The target is ketohydroxyglutarate aldolase, or possibly one domain of it.

Target sequence: MSGAEVHVYVITISTQHPLEPVVSELQSRGLQVKQVLAALGQVIGEGSEDVAEKLRGISAVESVDAQQQYRALDDDA

The site centers on strands carrying target V8, V10, K34 through L37, Q42 and I44, beside a helical turn at A38 through L40. The binder is a nanobody of 123 residues.

Starting sequence: DVQLVESGGGLVQPGGSLRLSCAASGFTSNNYVLGWFRQAPGKEREFIGAILLSMGVIFYAVSVKGRFTISRDNSKNTLYLQMNSLRPEDTAVYYCAAIKVGPGGSFSEEIYWGQGTLVTVSS

Structure prediction before any mutation:
Amino acid sequence: MSGAEVHVYVITISTQHPLEPVVSELQSRGLQVKQVLAALGQVIGEGSEDVAEKLRGISAVESVDAQQQYRALDDDA
Amino acid sequence: DVQLVESGGGLVQPGGSLRLSCAASGFTSNNYVLGWFRQAPGKEREFIGAILLSMGVIFYAVSVKGRFTISRDNSKNTLYLQMNSLRPEDTAVYYCAAIKVGPGGSFSEEIYWGQGTLVTVSS
């Protein structure tokens, strides 16, 4: 069995699509949804890199960004 | 009750930097997004960036990515917006917002707004 690492992703949804059907499609593609931010058109979830790549193919999805790109900003090291 | 007070706005030259502060209080849980929006004259309010408190996830609008940085001082319940390489088109009233979020998968939210702080970028 392949061992897939799970990462946190921020998924940006186009404002021209109803959010609920898009969230359902994200889940069906394997995303573990952690938070839906309807006012911002954002979904935060967990999944493998393979899942993230599949999500980028959805027309309603504007971007899929890994969380670690901005982690250092919350703490002055 | 959630309360948000922005400060740090002012006049700055193009290419300059400015840091905005948002004193945020009245939270009873981590079920909030704390973020920044702006509204330029004659335009709709525009999302800038935010942090999801429960997970510590920070995210930004494409228009400001790489120039603006969000940070938070957990000891003071203060959200910051560091703005670098400012341009005249960044002129706007900047609003702090707190968005109450439901349990995972929820589609309904309450939004609390500050009064705003004016940033003017001009020669």

Numbering runs sequentially along each chain, not by an antibody scheme. Every structure and outcome here is inferred from computer predictions rather than measured. Each round makes swaps in the best binder so far, the incumbent, and they carry forward only if the variant beats it.

## Round 1: CDR2 and CDR3

Are M to L at position 55, G to L at 105 and E to Q at 109 likely to harm binding? No, they are predicted to be neutral. Binder L55 loses methionine's contact with target V8 and only grazes K34 and I44, while binder L105 reaches target V33. Binder Q109 keeps hydrogen bonds to the backbone of target A38 and A39 and adds one to V36. The pose shifts, and gains may offset losses.

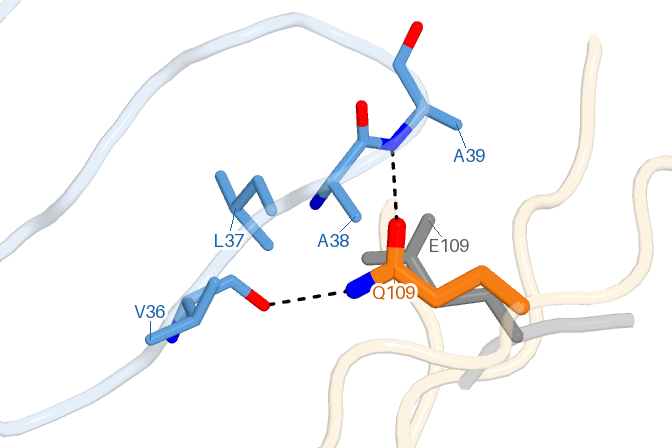
E to Q at 109, with the old side chain gray, the new one orange and target V36 through A39 blue. Throughout, dashed lines are the polar contacts of just the one model drawn; the text follows the consensus of the predictions, so the two can differ.

## Round 2: Position 109

How does E to Q at position 109 alone compare with the incumbent? Its predicted affinity matches closely. Glutamate lies against target L37 and A38 and bonds to the nearby backbone, whereas glutamine here makes no lasting contact. Those interactions appear dispensable.

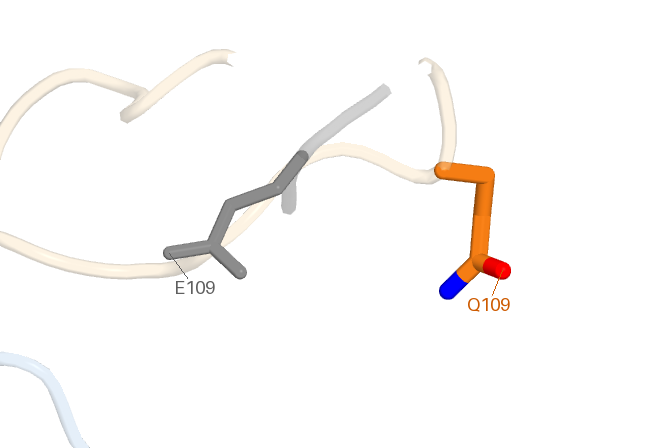
E to Q at 109, with the old binder overlaid on the new pose and no target residue near enough to draw.

## Round 3: Across the loops

Do V to L at position 33, L to F at 52 and G to S at 102 leave binding increased, decreased or unchanged? Decreased, by prediction. Each keeps its target partners: L37 for position 33, Q35 and I44 for 52, and Q35 for 102. Binder V101, however, loses target L37, so the added bulk may disturb neighboring packing.

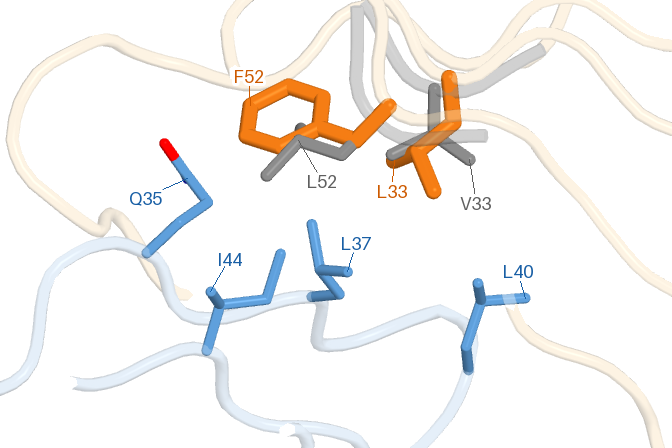
L to F at 52 and V to L at 33, with target Q35, L37, L40 and I44.

## Round 4: Position 106

How would S to L at position 106 change the interaction? It is expected to change little. Both residues only brush target V36, so the larger hydrophobic side chain seems to find nothing to bury itself against.

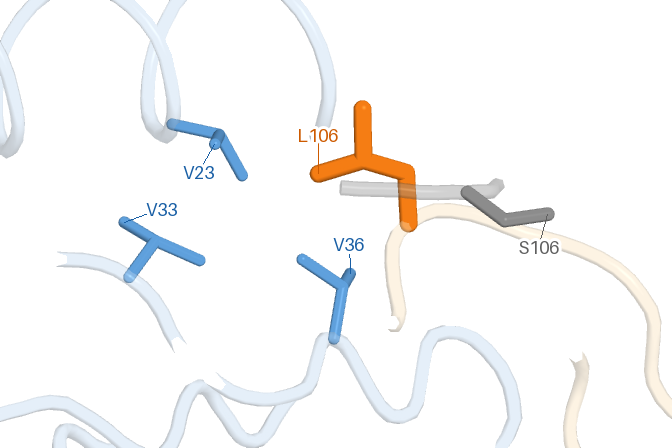
S to L at 106, with target V23, V33 and V36.

## Round 5: Glycine in and out

Are V to G at position 57, P to A at 103 and G to W at 104 likely to hurt? Yes, predicted binding is far weaker. In the incumbent, V57 rests on target I44 and Q67, while binder P103 and G104 make little or no contact. The variant cannot be placed reliably, so lost packing and altered loop shape are only possible causes.

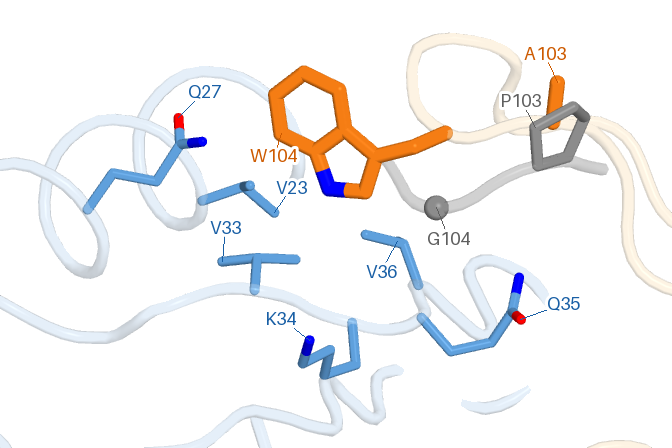
G to W at 104 and P to A at 103, with target V23, Q27 and V33 through V36.

## Round 6: Small side chains

How does a variant with G to S at position 56, V to G at 57 and G to A at 104 compare? It falls short in predicted affinity. The original glycines only skim the target, and the new pose is uncertain. Removing binder V57 is shared with round 5, but so is replacing G104, so neither can be singled out.

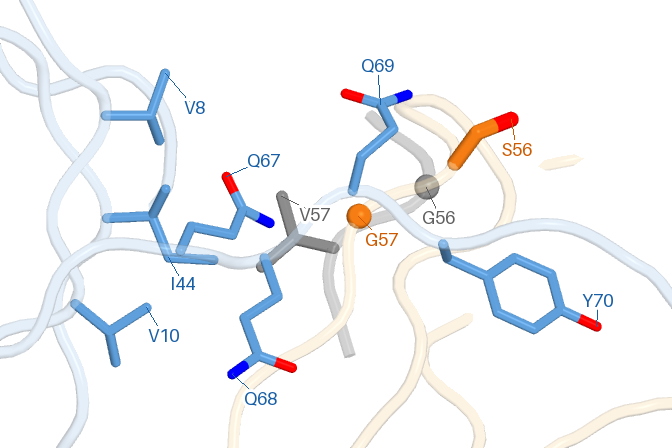
V to G at 57 and G to S at 56, with target V8, V10, I44 and Q67 through Y70.

## Round 7: Positions 55, 99 and 109

Do M to Y at position 55, I to L at 99 and E to V at 109 raise, lower or preserve binding? They preserve it, by prediction. Binder Y55 keeps target K34 and I44 but loses V8. Position 99 lets go of target L40, and 109 of target L37 through A39, again suggesting that glutamate is optional there.

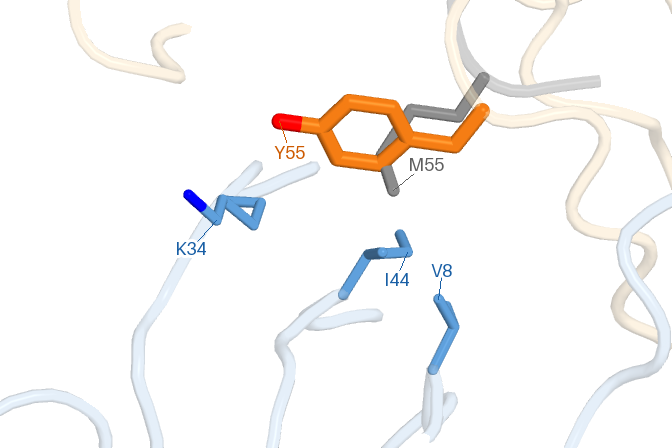
M to Y at 55, with target V8, K34 and I44.

## Round 8: Hydrophobic positions

How would L to D at position 52, I to N at 99 and F to L at 107 change the interaction? They are predicted to weaken it. Beforehand, binder L52 covers target Q35 and I44, binder I99 meets target L40, and binder F107 lies against target L19, E20, V23 and V36. Less hydrophobic burial is plausible, but the variant has no dependable pose to show it.

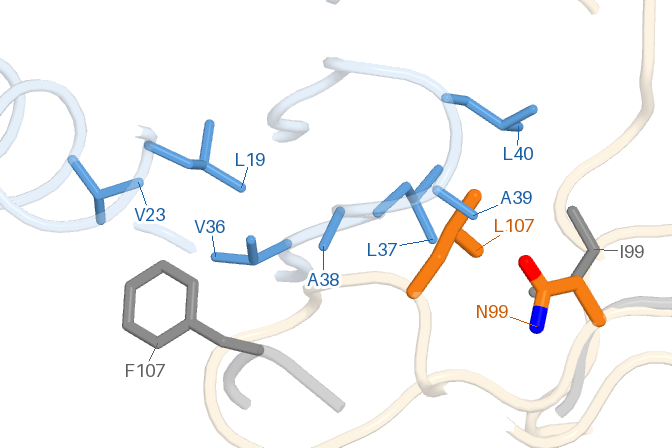
F to L at 107 and I to N at 99, overlaid on the earlier pose, with target L19, V23 and V36 through L40.

## Round 9: Positions 57, 58 and 106

Are V to Q at position 57, I to Y at 58 and S to I at 106 likely to be harmful? Yes, binding is expected to suffer. Binder I58 and S106 start with only glancing contacts. Polar glutamine may suit target I44 less than valine does, though the variant's placement is too uncertain to tell.

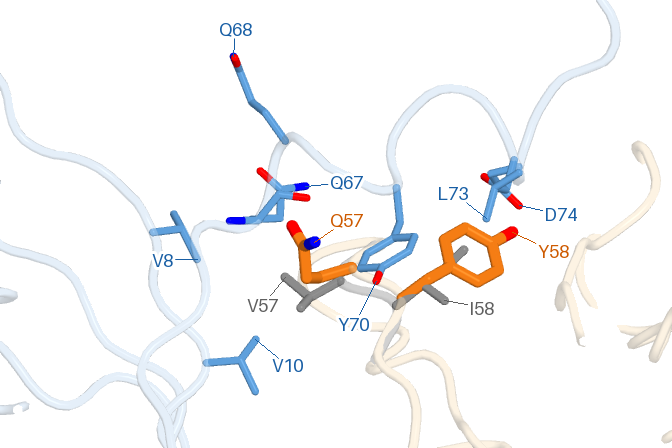
V to Q at 57 and I to Y at 58, overlaid on the earlier pose, with target residues including V8, Q67 and Y70.

## Round 10: Position 52

How does L to F at position 52 alone measure up to the incumbent? Its computed affinity is about equal. The ring covers target Q35 and I44, as leucine does. The loss in round 3 therefore probably involves the other swaps or the combination.

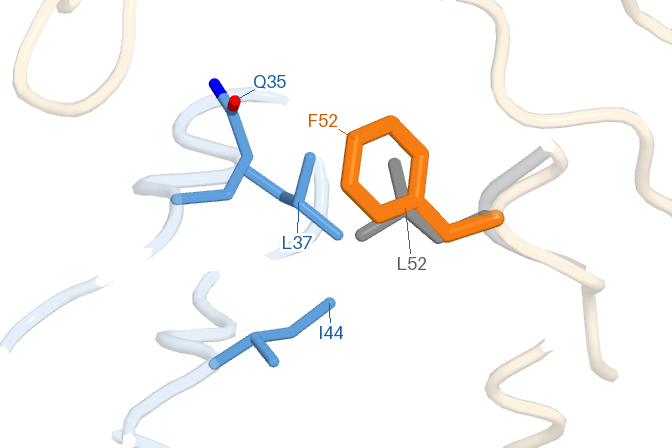
L to F at 52, with target Q35, L37 and I44.

## Round 11: Positions 57, 58 and 103

Is binding increased, decreased or unchanged by V to I at position 57, I to T at 58 and P to E at 103? Essentially unchanged, by prediction. Binder I57 adds target V8 to I44 and Q67, without evident net benefit. Binder T58 grazes target Q67 instead of Y70, and position 103 still has no stable partner.

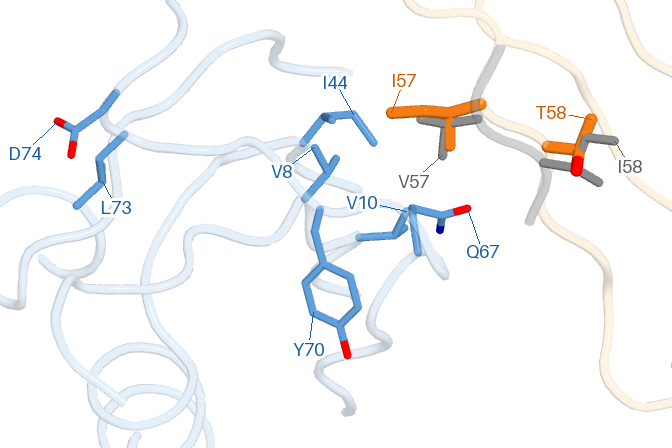
V to I at 57 and I to T at 58, with target residues including V8, I44, Q67 and Y70.

## Round 12: A stretch of CDR3

How would V to T at position 101, G to Y at 102 and P to S at 103 affect the interaction? They are predicted to leave it much the same. Binder T101 keeps target Q35 but loses L37, and binder S103 stays uninvolved. Position 102 bonds to target Q35 through its backbone, which may explain why tyrosine can stand in for glycine.

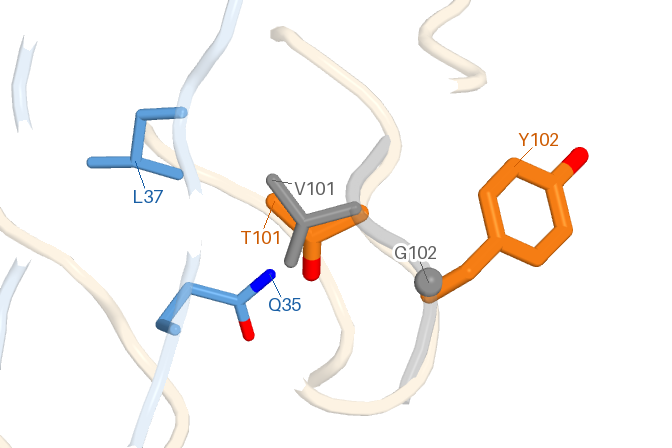
V to T at 101 and G to Y at 102, with target Q35 and L37.

## Round 13: Positions 56, 59 and 109

Are G to N at position 56, F to W at 59 and E to K at 109 likely to harm binding? No, they are predicted to help, and this variant becomes the incumbent.

Binder W59 keeps target V10, L37 and Q42, trades L40 for I44, and hydrogen-bonds to Q42. Tryptophan offers a broad ring plus an NH donor, suiting a hydrophobic patch with a polar neighbor. Binder K109 rests on target A38 and A39 without glutamate's hydrogen bonds, while binder N56 has no stable contact. Tryptophan is an appealing explanation, but the pose shifts and no swap is isolated.

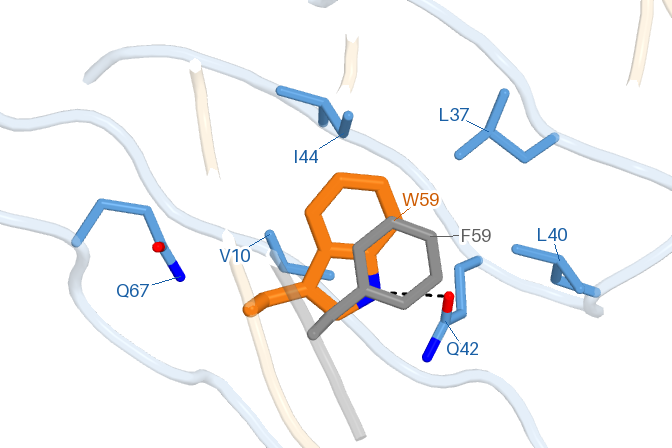
F to W at 59, with target V10, L37, L40, Q42, I44 and Q67.

## Round 14: Position 104

How does G to Q at position 104 compare with the new incumbent? It outperforms it in predicted affinity and is kept. Where glycine only brushes target K34, glutamine lies against target V33 and K34 and hydrogen-bonds to the V33 backbone. Binder F107 gains target V23 and A38, and binder S108 pairs backbones with target V36, although binder I111 loses target A39. This single swap seems to settle CDR3 along the target strand.

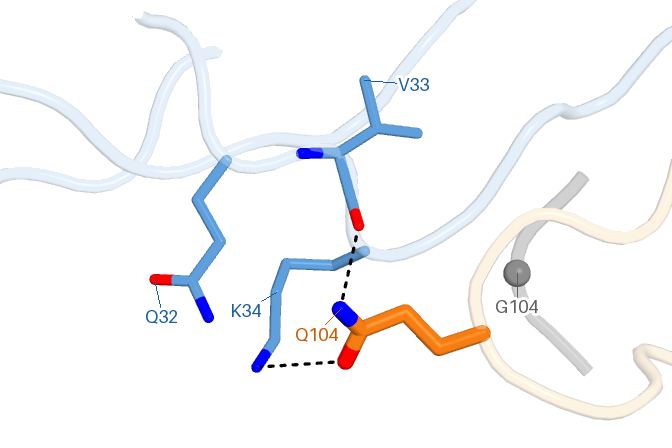
G to Q at 104, with target Q32, V33 and K34.

## Round 15: Positions 52, 57 and 108

Do L to D at position 52, V to I at 57 and S to E at 108 increase binding, decrease it or leave it alone? Predicted binding increases, and all three carry forward.

Binder D52 exchanges packing for a hydrogen bond to target Q35, which binder S54 now also bonds to as binder G102 lets go. Binder I57 adds target I44 and Q69 to V8 and Q67. Binder E108 keeps its backbone pairing with target V36, lies against L37 and A38, and bonds to the backbone of A38 and A39, where a helical turn may offer NH groups to a carboxylate. Credit cannot be divided, and binder D52 and I57 have each appeared in combinations that brought no gain.

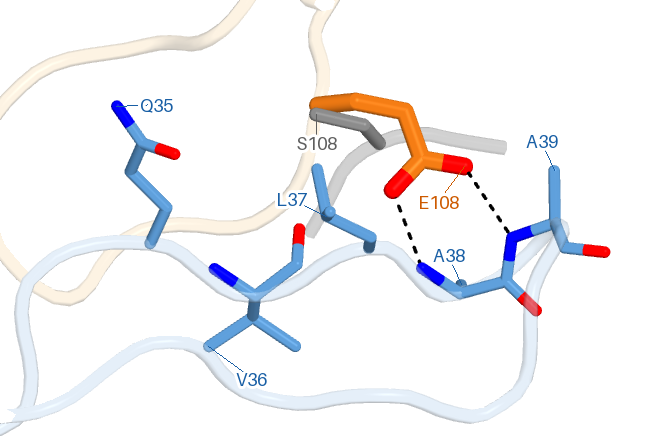
S to E at 108, with target Q35 through A39.

## Round 16: Positions 58, 101 and 106

How would I to F at position 58, V to I at 101 and S to G at 106 change the interaction? They are predicted to weaken it greatly. Position 58 leaves target Y70, and neighboring binder M55 and N56 lose their backbone bonds to target Q69 and Y70. Binder G106 drops the backbone pairing with target V36, perhaps through added flexibility, while binder I101 still meets target Q35. Both loops appear to loosen.

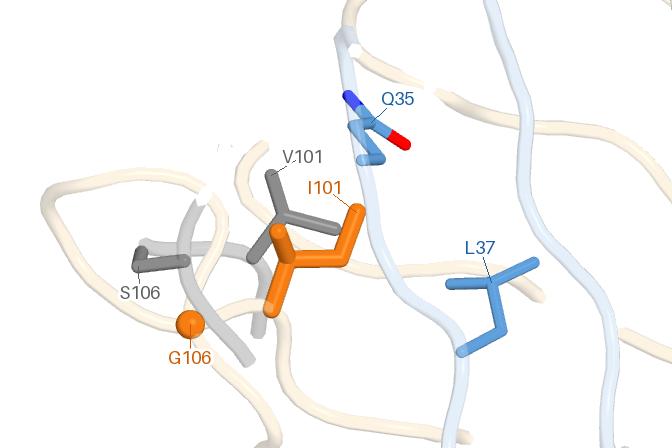
V to I at 101 and S to G at 106, with target Q35 and L37.

## Round 17: Positions 54, 58 and 101

Are S to G at position 54, I to Q at 58 and V to G at 101 likely to do harm? Yes, modelled binding is weaker. Binder Q58 keeps target Y70 and adds a hydrogen bond to it, but the glycines give up a hydrogen bond and packing at target Q35. Binder G105 and S106 also lose their backbone pairing with target K34 and V36, which may contribute.

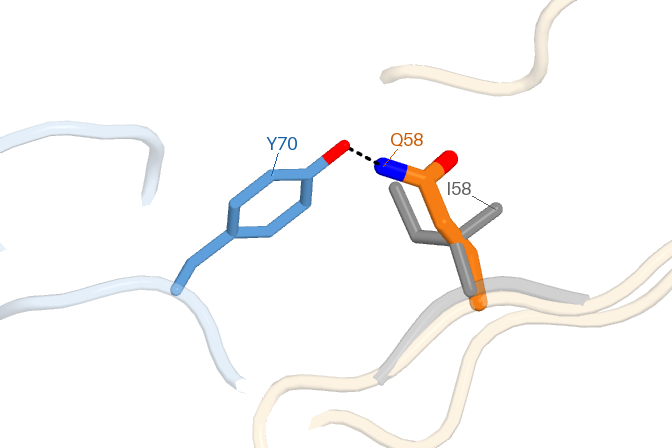
I to Q at 58, with target Y70.

## Round 18: Positions 57, 59 and 111

How does a variant with I to M at position 57, W to P at 59 and I to F at 111 compare? It falls far short in predicted affinity. No trustworthy pose emerges. Binder I111 hardly reaches the target, whereas I57 and W59 cover its hydrophobic strands. Proline removes both the ring and a backbone NH, making it a likely but unproven cause.

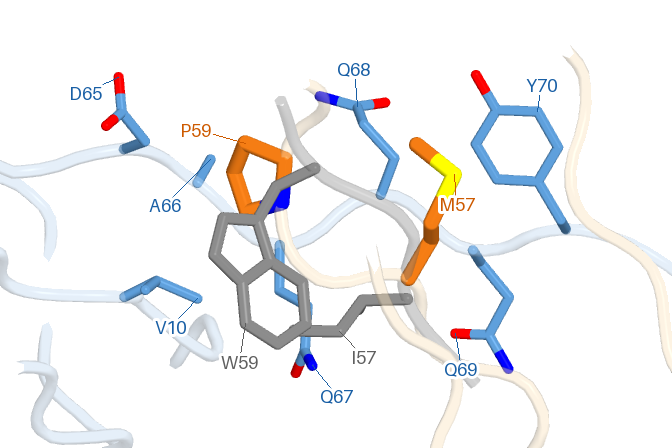
I to M at 57 and W to P at 59, with target V10 and D65 through Y70.

## Round 19: Along CDR3

Is binding raised, lowered or unchanged by V to H at position 101, G to W at 105 and E to I at 108? About unchanged, by prediction, so the incumbent stays. Binder H101 adds target L37, and binder G102 pairs backbones with target V36, yet positions 105, 106 and 108 lose their hydrogen bonds. The contacts do not readily explain so even a result.

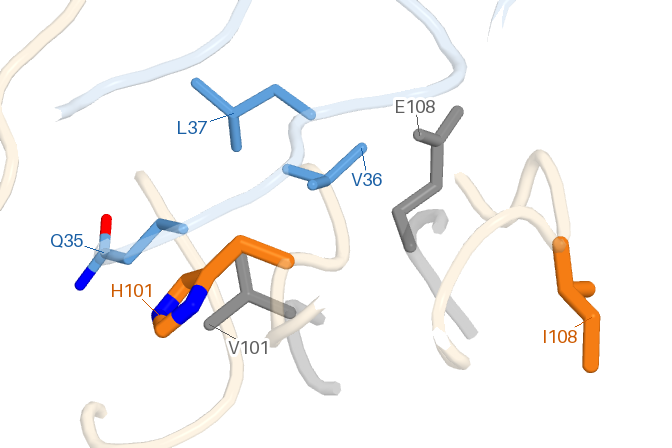
E to I at 108 and V to H at 101, with the old binder overlaid on the new pose beside target Q35, V36 and L37.

## What this target wants

The best design combines the swaps of rounds 13, 14 and 15. It is predicted to bind far better than the start, with a confidently modelled interface.

Final sequence: DVQLVESGGGLVQPGGSLRLSCAASGFTSNNYVLGWFRQAPGKEREFIGAIDLSMNIIWYAVSVKGRFTISRDNSKNTLYLQMNSLRPEDTAVYYCAAIKVGPQGSFEKEIYWGQGTLVTVSS

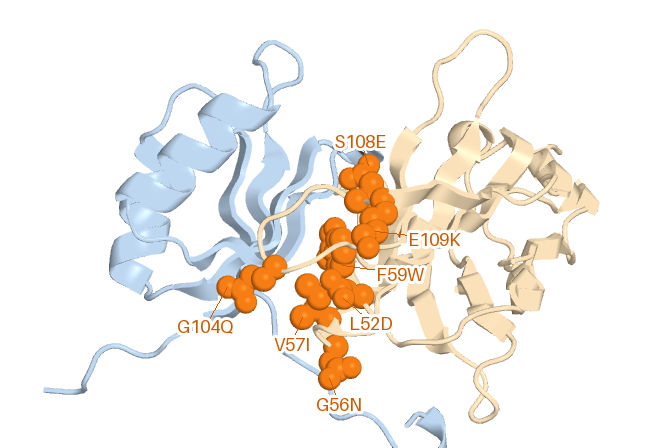
The final complex, with the target pale blue, the binder pale orange and side chains changed from the start as orange spheres.

The predictions favor hydrophobic cover for the target's strands: tryptophan at binder 59 over target V10, L37 and I44, with a bond to Q42, and a branched aliphatic residue at binder 57. Binder I58 rests on target Y70, and framework F37 and F47 cover target L40. Short polar side chains at binder 52 and 54 suit target Q35.

In CDR3, they favor glutamine at 104, the only gain traced to a single swap. The best design also lays this loop's backbone along target K34 and V36, with aromatic F107 of the binder reaching target L19 and binder E108 meeting the helical turn, although another arrangement fares similarly. Binder positions 55, 103 and 109 accept varied side chains.

The predictions disfavor combinations that put glycine or glutamine at binder 57, an aromatic ring at 58 or proline at 59, or that trim 54, 101 or 106 to glycine. Each of these cautions comes from grouped swaps, so none is established on its own.